A protein surface that mixes nonpolar side chains, charged groups and exposed backbone poses a problem of matching: a binder must cover the oily parts while supplying partners for the polar groups it takes away from water. Our example is such a site on the ferredoxin subunit of a bacterial non-heme iron oxygenase, and the binder is a nanobody. All structures and binding effects here are computed, so experiments might show something different.

Target sequence: MAEWVQATTVDAVPEGGGVEVTVNGRIVAVFRVGEEFFALDGICPHAGGPLGKGRLDGTVVTCPWHGWQFDVRTGEHCLNPNICQASFPVKVEDGKVFVQL

Starting nanobody: QVQLVESGGSLVQPGGSLRLSCAASGRTSRIKVMGWFRQAPGKEREFVAAIHINAGSTNYADSAKGRFTLSRDNTKNTVYLQMNSLKPDDTAVYYCAATHIANVPTSESDYKYWGQGTQVTVSS

Structure prediction before any mutation:
């Protein structure tokens, strides 16, 4: 079983938005949708844009560089699901957000 | 494009054990989580247990905790549900389900692929 690593805190992730964090040398985007949290590889596969800084509309994040859109729950590109960003399990304990890389 | 095939359902006595299997085939590369739901006669289908096939993280319904254990064989794209200390209340059709969502969801609406089900009957 892959180890759970603290990525951030609940308070650090705005509702309806995301943050970019570094977890064990990896850039991870953590998103908050209501009371749920989701995590993707933070580097957009198009040109390396920062997905964690993208606008989040519902479960869809838009990369701020070239507007590619991904479902944050699955990592799938919204128009071509064969393009898929790595996605990671997330859990919340005691106000802390953990990811399983 | 993804097929899920359950096996292992049977008639057992109360207190007995069963192991259910679910094999995934087809375009399985985007499946993140596989798990089990069950539906007793006259009841709504309910979550039992699910596992992230790569990360190993799990969710279990309260009714399953301590009695049921998930495992996986990724070389066969197969997950298993070991069911111990079975009770008459466990009688149901057990459905394998799979999803692209990584957070090991417990809502049936989050699962995209479904098997045909396997009958488990616990009766003396």
């Amino acid at each position: 079983m892959a180890e759970w690593v603290q990525a951030t805190t609940v308070d650090a992730v705005p509702e309806g938005g995301g943050v970019e964090v570094t977890v064990n040398g990896r850039i991870v985007a953590v998103f908050r949708v209501g009371e749920e949290f989701f995590a993707l590889d933070g580097i957009c596969p198009h040109a390396g844009g920062p997905l964690g800084k993208g606008r989040l509309d519902g479960t869809v994040v838009t990369c701020p560089w070239h507007g590619w859109q991904f479902d944050v729950r699955t990592g799938e590109h919204c128009l071509n699901p064969n393009i898929c960003q790595a996605s990671f399990p997330v859990k919340v304990e005691d106000g802390k957000v953990f990811v399983q890389l | 494009q993804v097929q899920l095939v359950e096996s292992g359902g049977s008639l057992v006595q109360p207190g007995g054990s069963l192991r259910l299997s679910c094999a995934a085939s087809g375009r399985t590369s985007r499946i993140k989580v596989m798990g089990w739901f069950r539906q007793a006669p006259g009841k709504e289908r309910e979550f039992v247990a699910a596992i992230h096939i790569n990360a190993g993280s799990t969710n279990y319904a309260d009714s399953a905790k301590g009695r049921f254990t998930l495992s996986r064989d990724n070389t066969k794209n197969t997950v298993y549900l070991q069911m111990n200390s079975l009770k008459p209340d466990d009688t149901a059709v057990y459905y394998c389900a799979a999803t692209h969502i990584a957070n090991v969801p417990t809502s049936e609406s989050d699962y995209k692929y479904w098997g045909q089900g396997t009958q488990v009957t616990v009766s003396s």

Numbering runs sequentially along each chain, without an antibody scheme. Every substitution is in the binder and is made on the best design so far.

We begin in CDR2 with A55G. The alanine packs against the target's Q100, and its backbone hydrogen bonds to that residue and to the target's A2. Compared with the starting nanobody, this design shows essentially no change in predicted affinity. Glycine makes no steady contact, but the binder's N54 picks up a hydrogen bond to Q100, which may compensate. We keep the starting sequence.

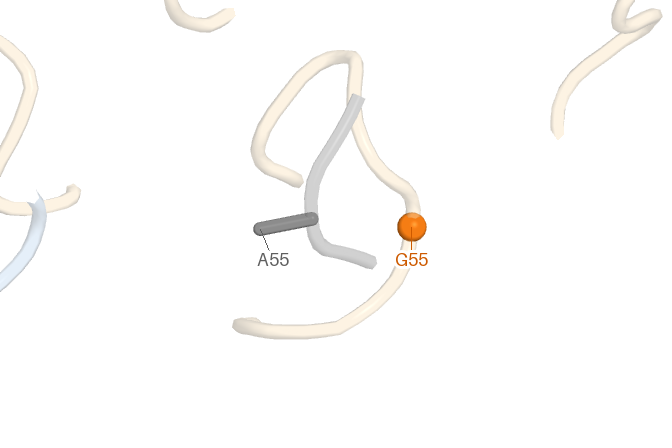
A55G, with the old binder laid onto the new pose, has no target residue near enough to draw; close-ups show old side chains gray, new ones orange and target residues blue. In every panel, a dashed line is a polar contact in that particular model; some don't hold up in repeat predictions, and the text doesn't count them.

The next design pairs R30E with S57N. In CDR1, R30 forms a salt bridge with the target's E76 and a hydrogen bond to its P81 backbone, while S57 in CDR2 hydrogen bonds to its Q100. Following these substitutions, the binder is predicted to bind far more weakly, and no reliable pose emerges. Placing a carboxylate near E76 could be repulsive, but we cannot separate the two effects. Neither is kept.

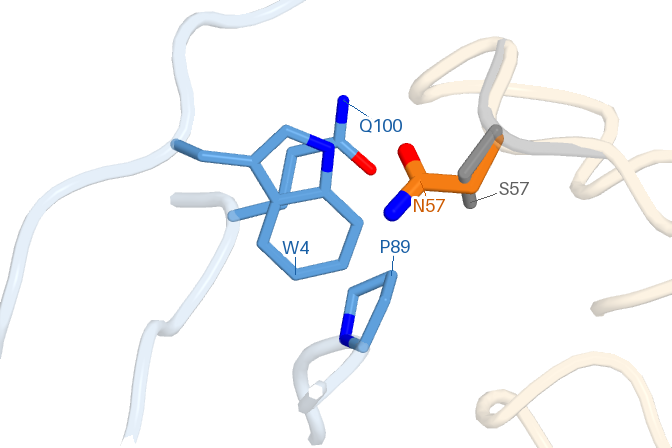
S57N, laid onto the earlier design's pose, with target residues W4, P89 and Q100.

Now consider A55F with I101Y. A55 lies against the target's Q100 and A2, and I101 in CDR3 rests on its R73. Together, the changes increase predicted affinity. Phenylalanine spreads over the target's A2, P89, Q100 and L101, while tyrosine hydrogen bonds to R73 and packs against both R73 and T74. Either ring could help by burying more surface. This becomes the best design so far.

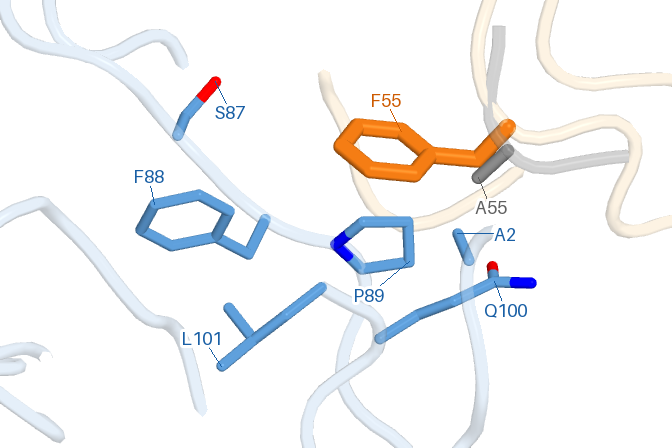
A55F among target residues A2, F88, P89, Q100 and L101.

S57W replaces the serine that hydrogen bonds to the target's Q100. After this substitution, the modelled binder holds the target more loosely. The indole reaches the target's W4, P89 and K91, but the hydrogen bond is gone. Added contact need not mean a better fit, and the ring may be too bulky here. Serine stays.

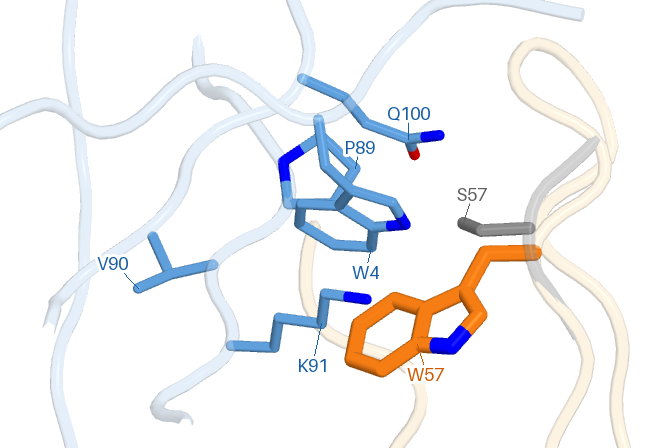
S57W with target residues W4, P89, K91 and Q100.

In CDR3, N103 hydrogen bonds to the target's backbone at F37 and V90, both in strands. The design carrying N103D shows a large loss of predicted affinity and has no dependable pose. Aspartate has nearly the shape of asparagine, but it cannot donate a hydrogen bond and is costly to remove from water. Either difference could explain the loss, and we retain asparagine.

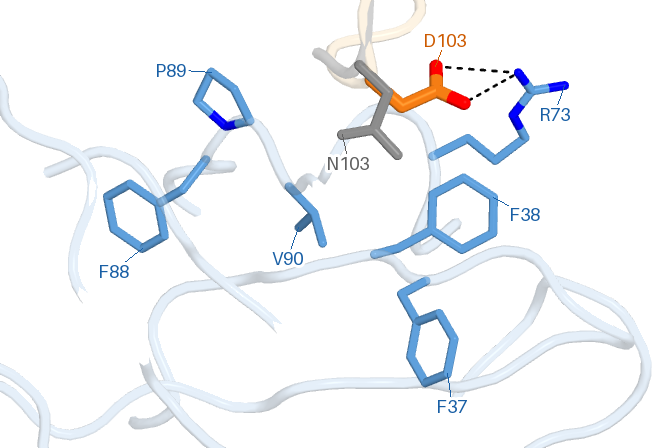
N103D with target residues F37, F38, F88, P89 and V90.

N103R puts a long, positive side chain in place of the same backbone-binding amide. The binder is then expected to bind far more weakly. Arginine forms a salt bridge with the target's E36 and lies against its F38, but the bonds to F37 and V90 disappear. An ion pair apparently cannot replace them, so this design is set aside.

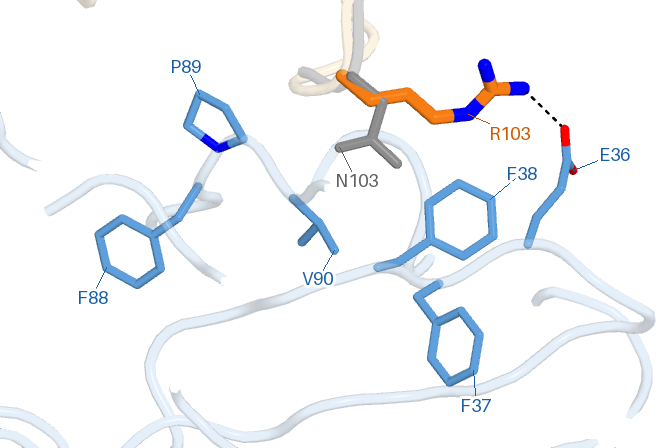
N103R with target residues E36, F37, F38 and V90.

S57A removes the hydroxyl that hydrogen bonds to the target's Q100. This change increases computed affinity. Alanine settles against the target's W4 and P89, and the binder's F55 and A102 gain contact with the target's F88, although the binder's D110 now sits near the like-charged E36 of the target. A small nonpolar group probably suits this spot better than a hydroxyl does. We carry A57 forward.

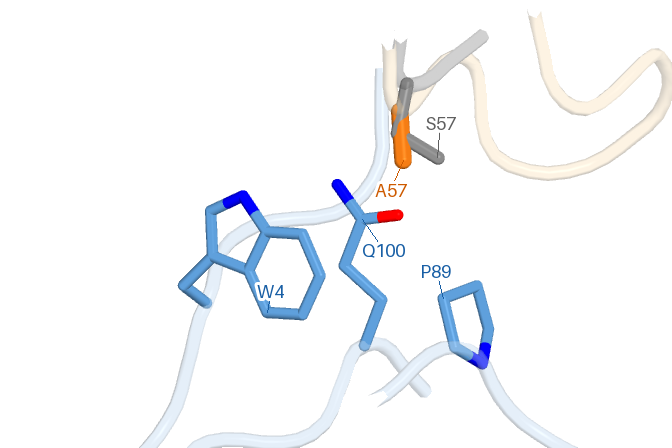
S57A with target residues W4, P89 and Q100.

Next come H100Y and Y101R together, in CDR3. H100 touches the target's T74 and hydrogen bonds to its E76, while Y101 packs on R73 and T74 and hydrogen bonds to R73. The resulting binder is predicted to hold on more loosely. Y100 keeps the T74 contact without the bond to E76, and R101 brings a positive charge up against the target's R73. Both are plausible costs, and neither substitution is adopted.

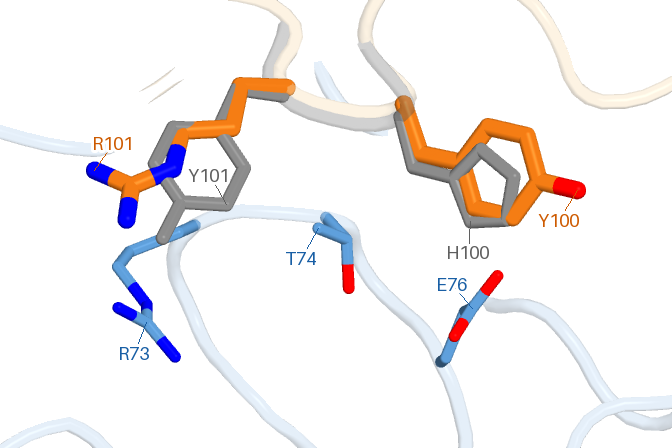
H100Y and Y101R with target residues R73, T74 and E76.

F55A takes away the ring covering the target's F88, P89, Q100 and L101. Against the best design so far, this binder shows a large loss of predicted affinity. Alanine makes a backbone hydrogen bond with the target's A2 and still touches P89 and Q100, but no longer reaches F88 or L101. This single substitution isolates the contribution of F55, which probably comes from covering nonpolar surface. The ring stays.

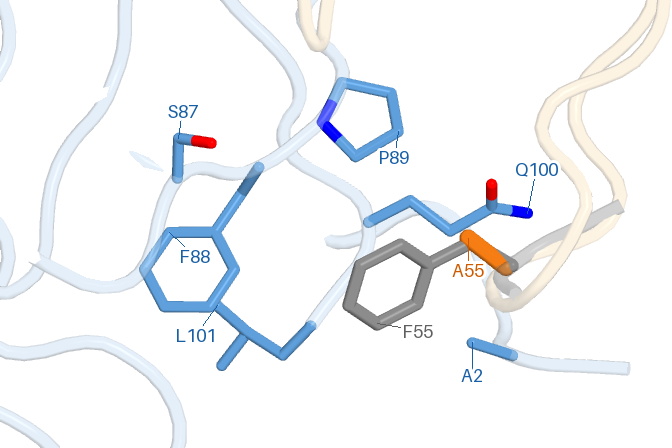
F55A with target residues A2, F88, P89, Q100 and L101.

P105T alters a CDR3 proline that has no steady contact with the target. Following this substitution, the binder is predicted to bind more strongly. Threonine makes no steady contact either, and the binder's A57 loses touch with the target's P89, so the contacts do not explain the gain. A change in the loop's preferred shape is one possibility. This is now the best design so far.

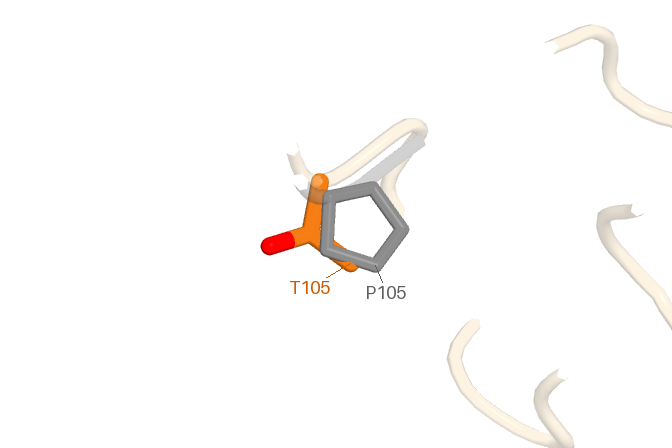
P105T, with no target residue close enough to draw.

Another design combines K32Y and N103L. K32 in CDR1 hydrogen bonds to the target's backbone at T74, as N103 does at F37 and V90. The pair sharply decreases predicted affinity, leaving no trustworthy pose. A leucine side chain cannot hydrogen bond, and tyrosine may not reproduce the lysine's interaction, but their separate costs are unknown. Both are discarded.

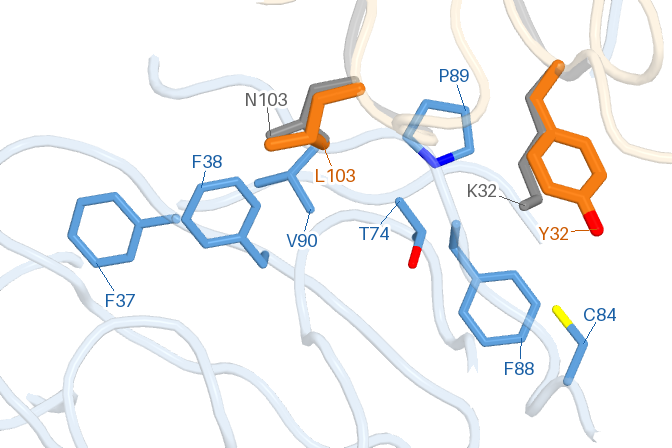
K32Y and N103L, laid onto the earlier design's pose, with target residues F37, T74 and V90.

F55T changes the residue that now contacts the target's A2, F88, P89, Q100 and L101. Afterwards, the modelled binder holds the target less tightly. Threonine touches P89 and Q100 and hydrogen bonds to Q100, but the other contacts vanish. The new polar interaction seems to repay only part of the lost packing, and we keep phenylalanine.

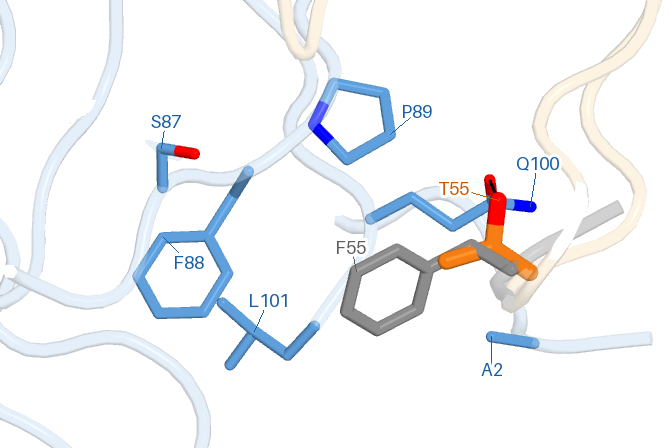
F55T with target residues A2, F88, P89, Q100 and L101.

A57G deletes the methyl group resting on the target's W4. The binder carrying it shows a loss of computed affinity. Glycine has no steady contact, the binder's H52 leaves the target's P89, and the binder's F55 loses its backbone bond to A2. The methyl may therefore both fill space and steady CDR2. Alanine remains.

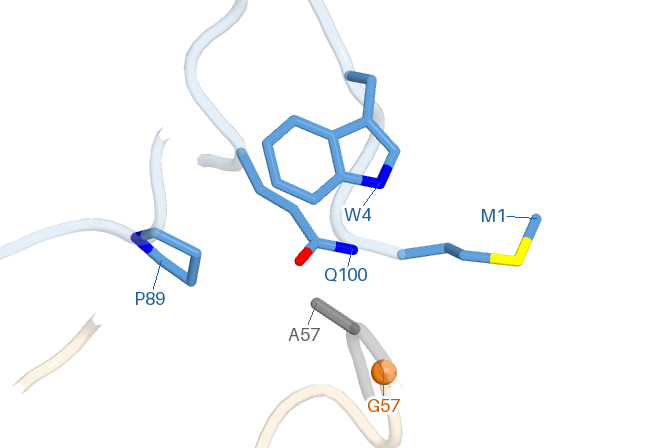
A57G with target residues M1, W4, P89 and Q100.

Also in CDR2, H52 packs against the target's P89. Following H52R, the binder is expected to bind much more weakly. Arginine still touches P89 and adds a hydrogen bond to the target's S87 backbone, but the binder's A102 loses its packing on S87 and F88, and its F55 loses the bond to A2. The longer side chain appears to displace neighboring contacts, so histidine stays.

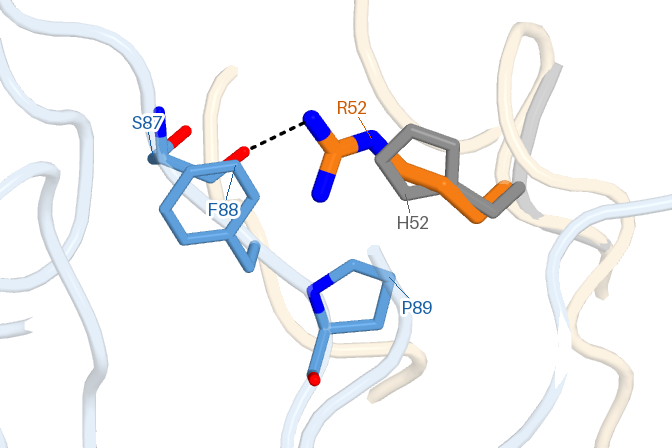
H52R with target residues S87, F88 and P89.

N103Q lengthens by one methylene the amide that binds the target's F37 and V90 backbone. This change greatly decreases predicted affinity. Glutamine packs against the target's F38, P89 and V90, but its backbone partners are now F88 and V90. The same functional group at a different reach loses F37, which suggests that exact geometry matters here. We keep N103.

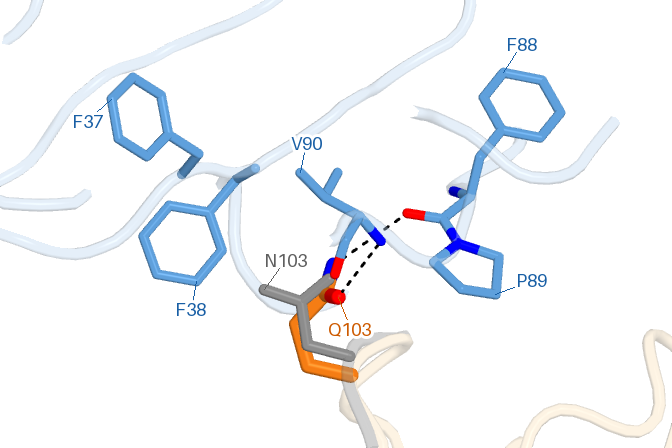
N103Q with target residues F37, F38, F88, P89 and V90.

F55S puts a small polar residue in place of the ring lying across the target's A2, F88, P89, Q100 and L101. The binder is then predicted to hold on more loosely. Serine offers only a hydrogen bond to Q100, and the binder's A57 slips off the target's W4. As with threonine, lost nonpolar coverage is the likely cause, and the substitution is dropped.

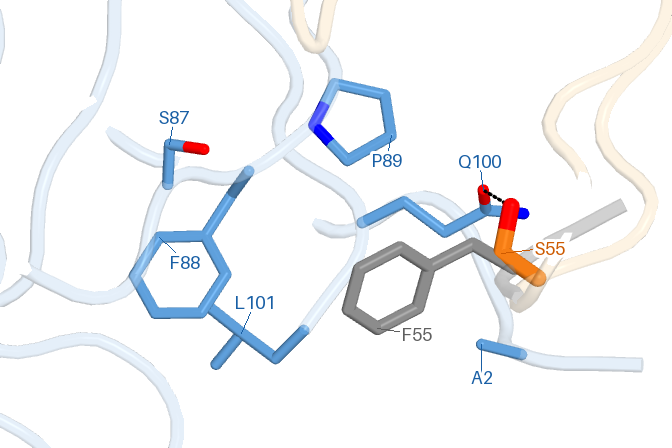
F55S with target residues A2, F88, P89, Q100 and L101.

H100W replaces the histidine that touches the target's T74 and hydrogen bonds to its E76. Relative to the best design so far, this binder shows a loss of predicted affinity. Tryptophan keeps T74 but, like tyrosine earlier, makes no bond to E76. The compact imidazole seems better placed to reach that carboxylate, and it is retained.

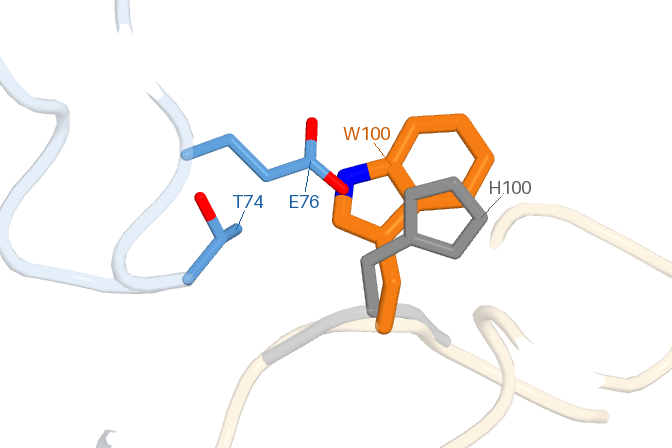
H100W with target residues T74 and E76.

Consider R30K together with Y101W. R30 now rests on the target's P81, while Y101 packs against its R73 and T74 and hydrogen bonds to R73. Following these substitutions, the binder is predicted to bind about as strongly as before. Lysine touches the target's E76 and hydrogen bonds to its P81 backbone, and tryptophan lies against F38 and R73. Each substitution may be tolerated, or their effects may cancel. The pair is not carried forward.

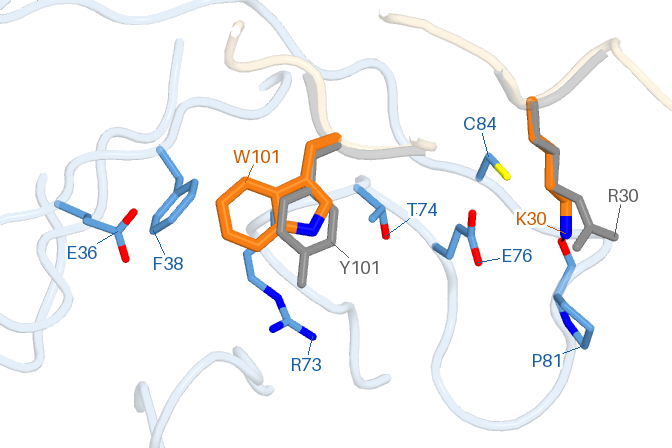
R30K and Y101W with target residues F38, R73, E76 and P81.

The best design overall carries A55F, S57A, I101Y and P105T. Its modelled interface is confident, and its predicted binding is far stronger than that of the starting nanobody.

Final nanobody: QVQLVESGGSLVQPGGSLRLSCAASGRTSRIKVMGWFRQAPGKEREFVAAIHINFGATNYADSAKGRFTLSRDNTKNTVYLQMNSLKPDDTAVYYCAATHYANVTTSESDYKYWGQGTQVTVSS

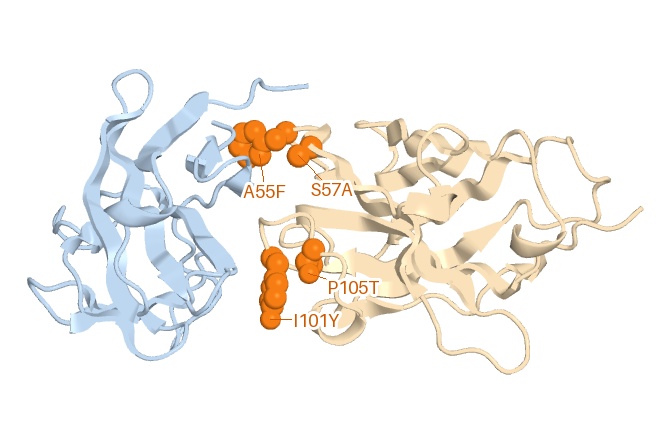
The final complex, with the target pale blue, the binder pale orange and side chains that differ from the start as orange spheres.

What does this target want from a binder? In CDR2, the predictions favor phenylalanine at 55 to cover the target's F88, P89 and L101, a small nonpolar alanine at 57 against its W4, and histidine at 52 against its P89. In CDR3, they favor asparagine at 103 to bind the target's F37 and V90 backbone, and histidine at 100 to reach its E76. Threonine at 105 is preferred to proline for reasons the contacts leave open. An aromatic residue at binder position 101 and a positive one at 30 are compatible with good predicted binding, though neither was tested alone.

The predictions argue against shrinking 55, putting glycine or tryptophan at 57, enlarging 52 or 100, and changing the length or charge of 103. More tentatively, they disfavor like charges facing the target's R73 or E76. A new hydrogen bond or salt bridge is unlikely to help here if it costs close packing or a well-placed bond to the target's backbone.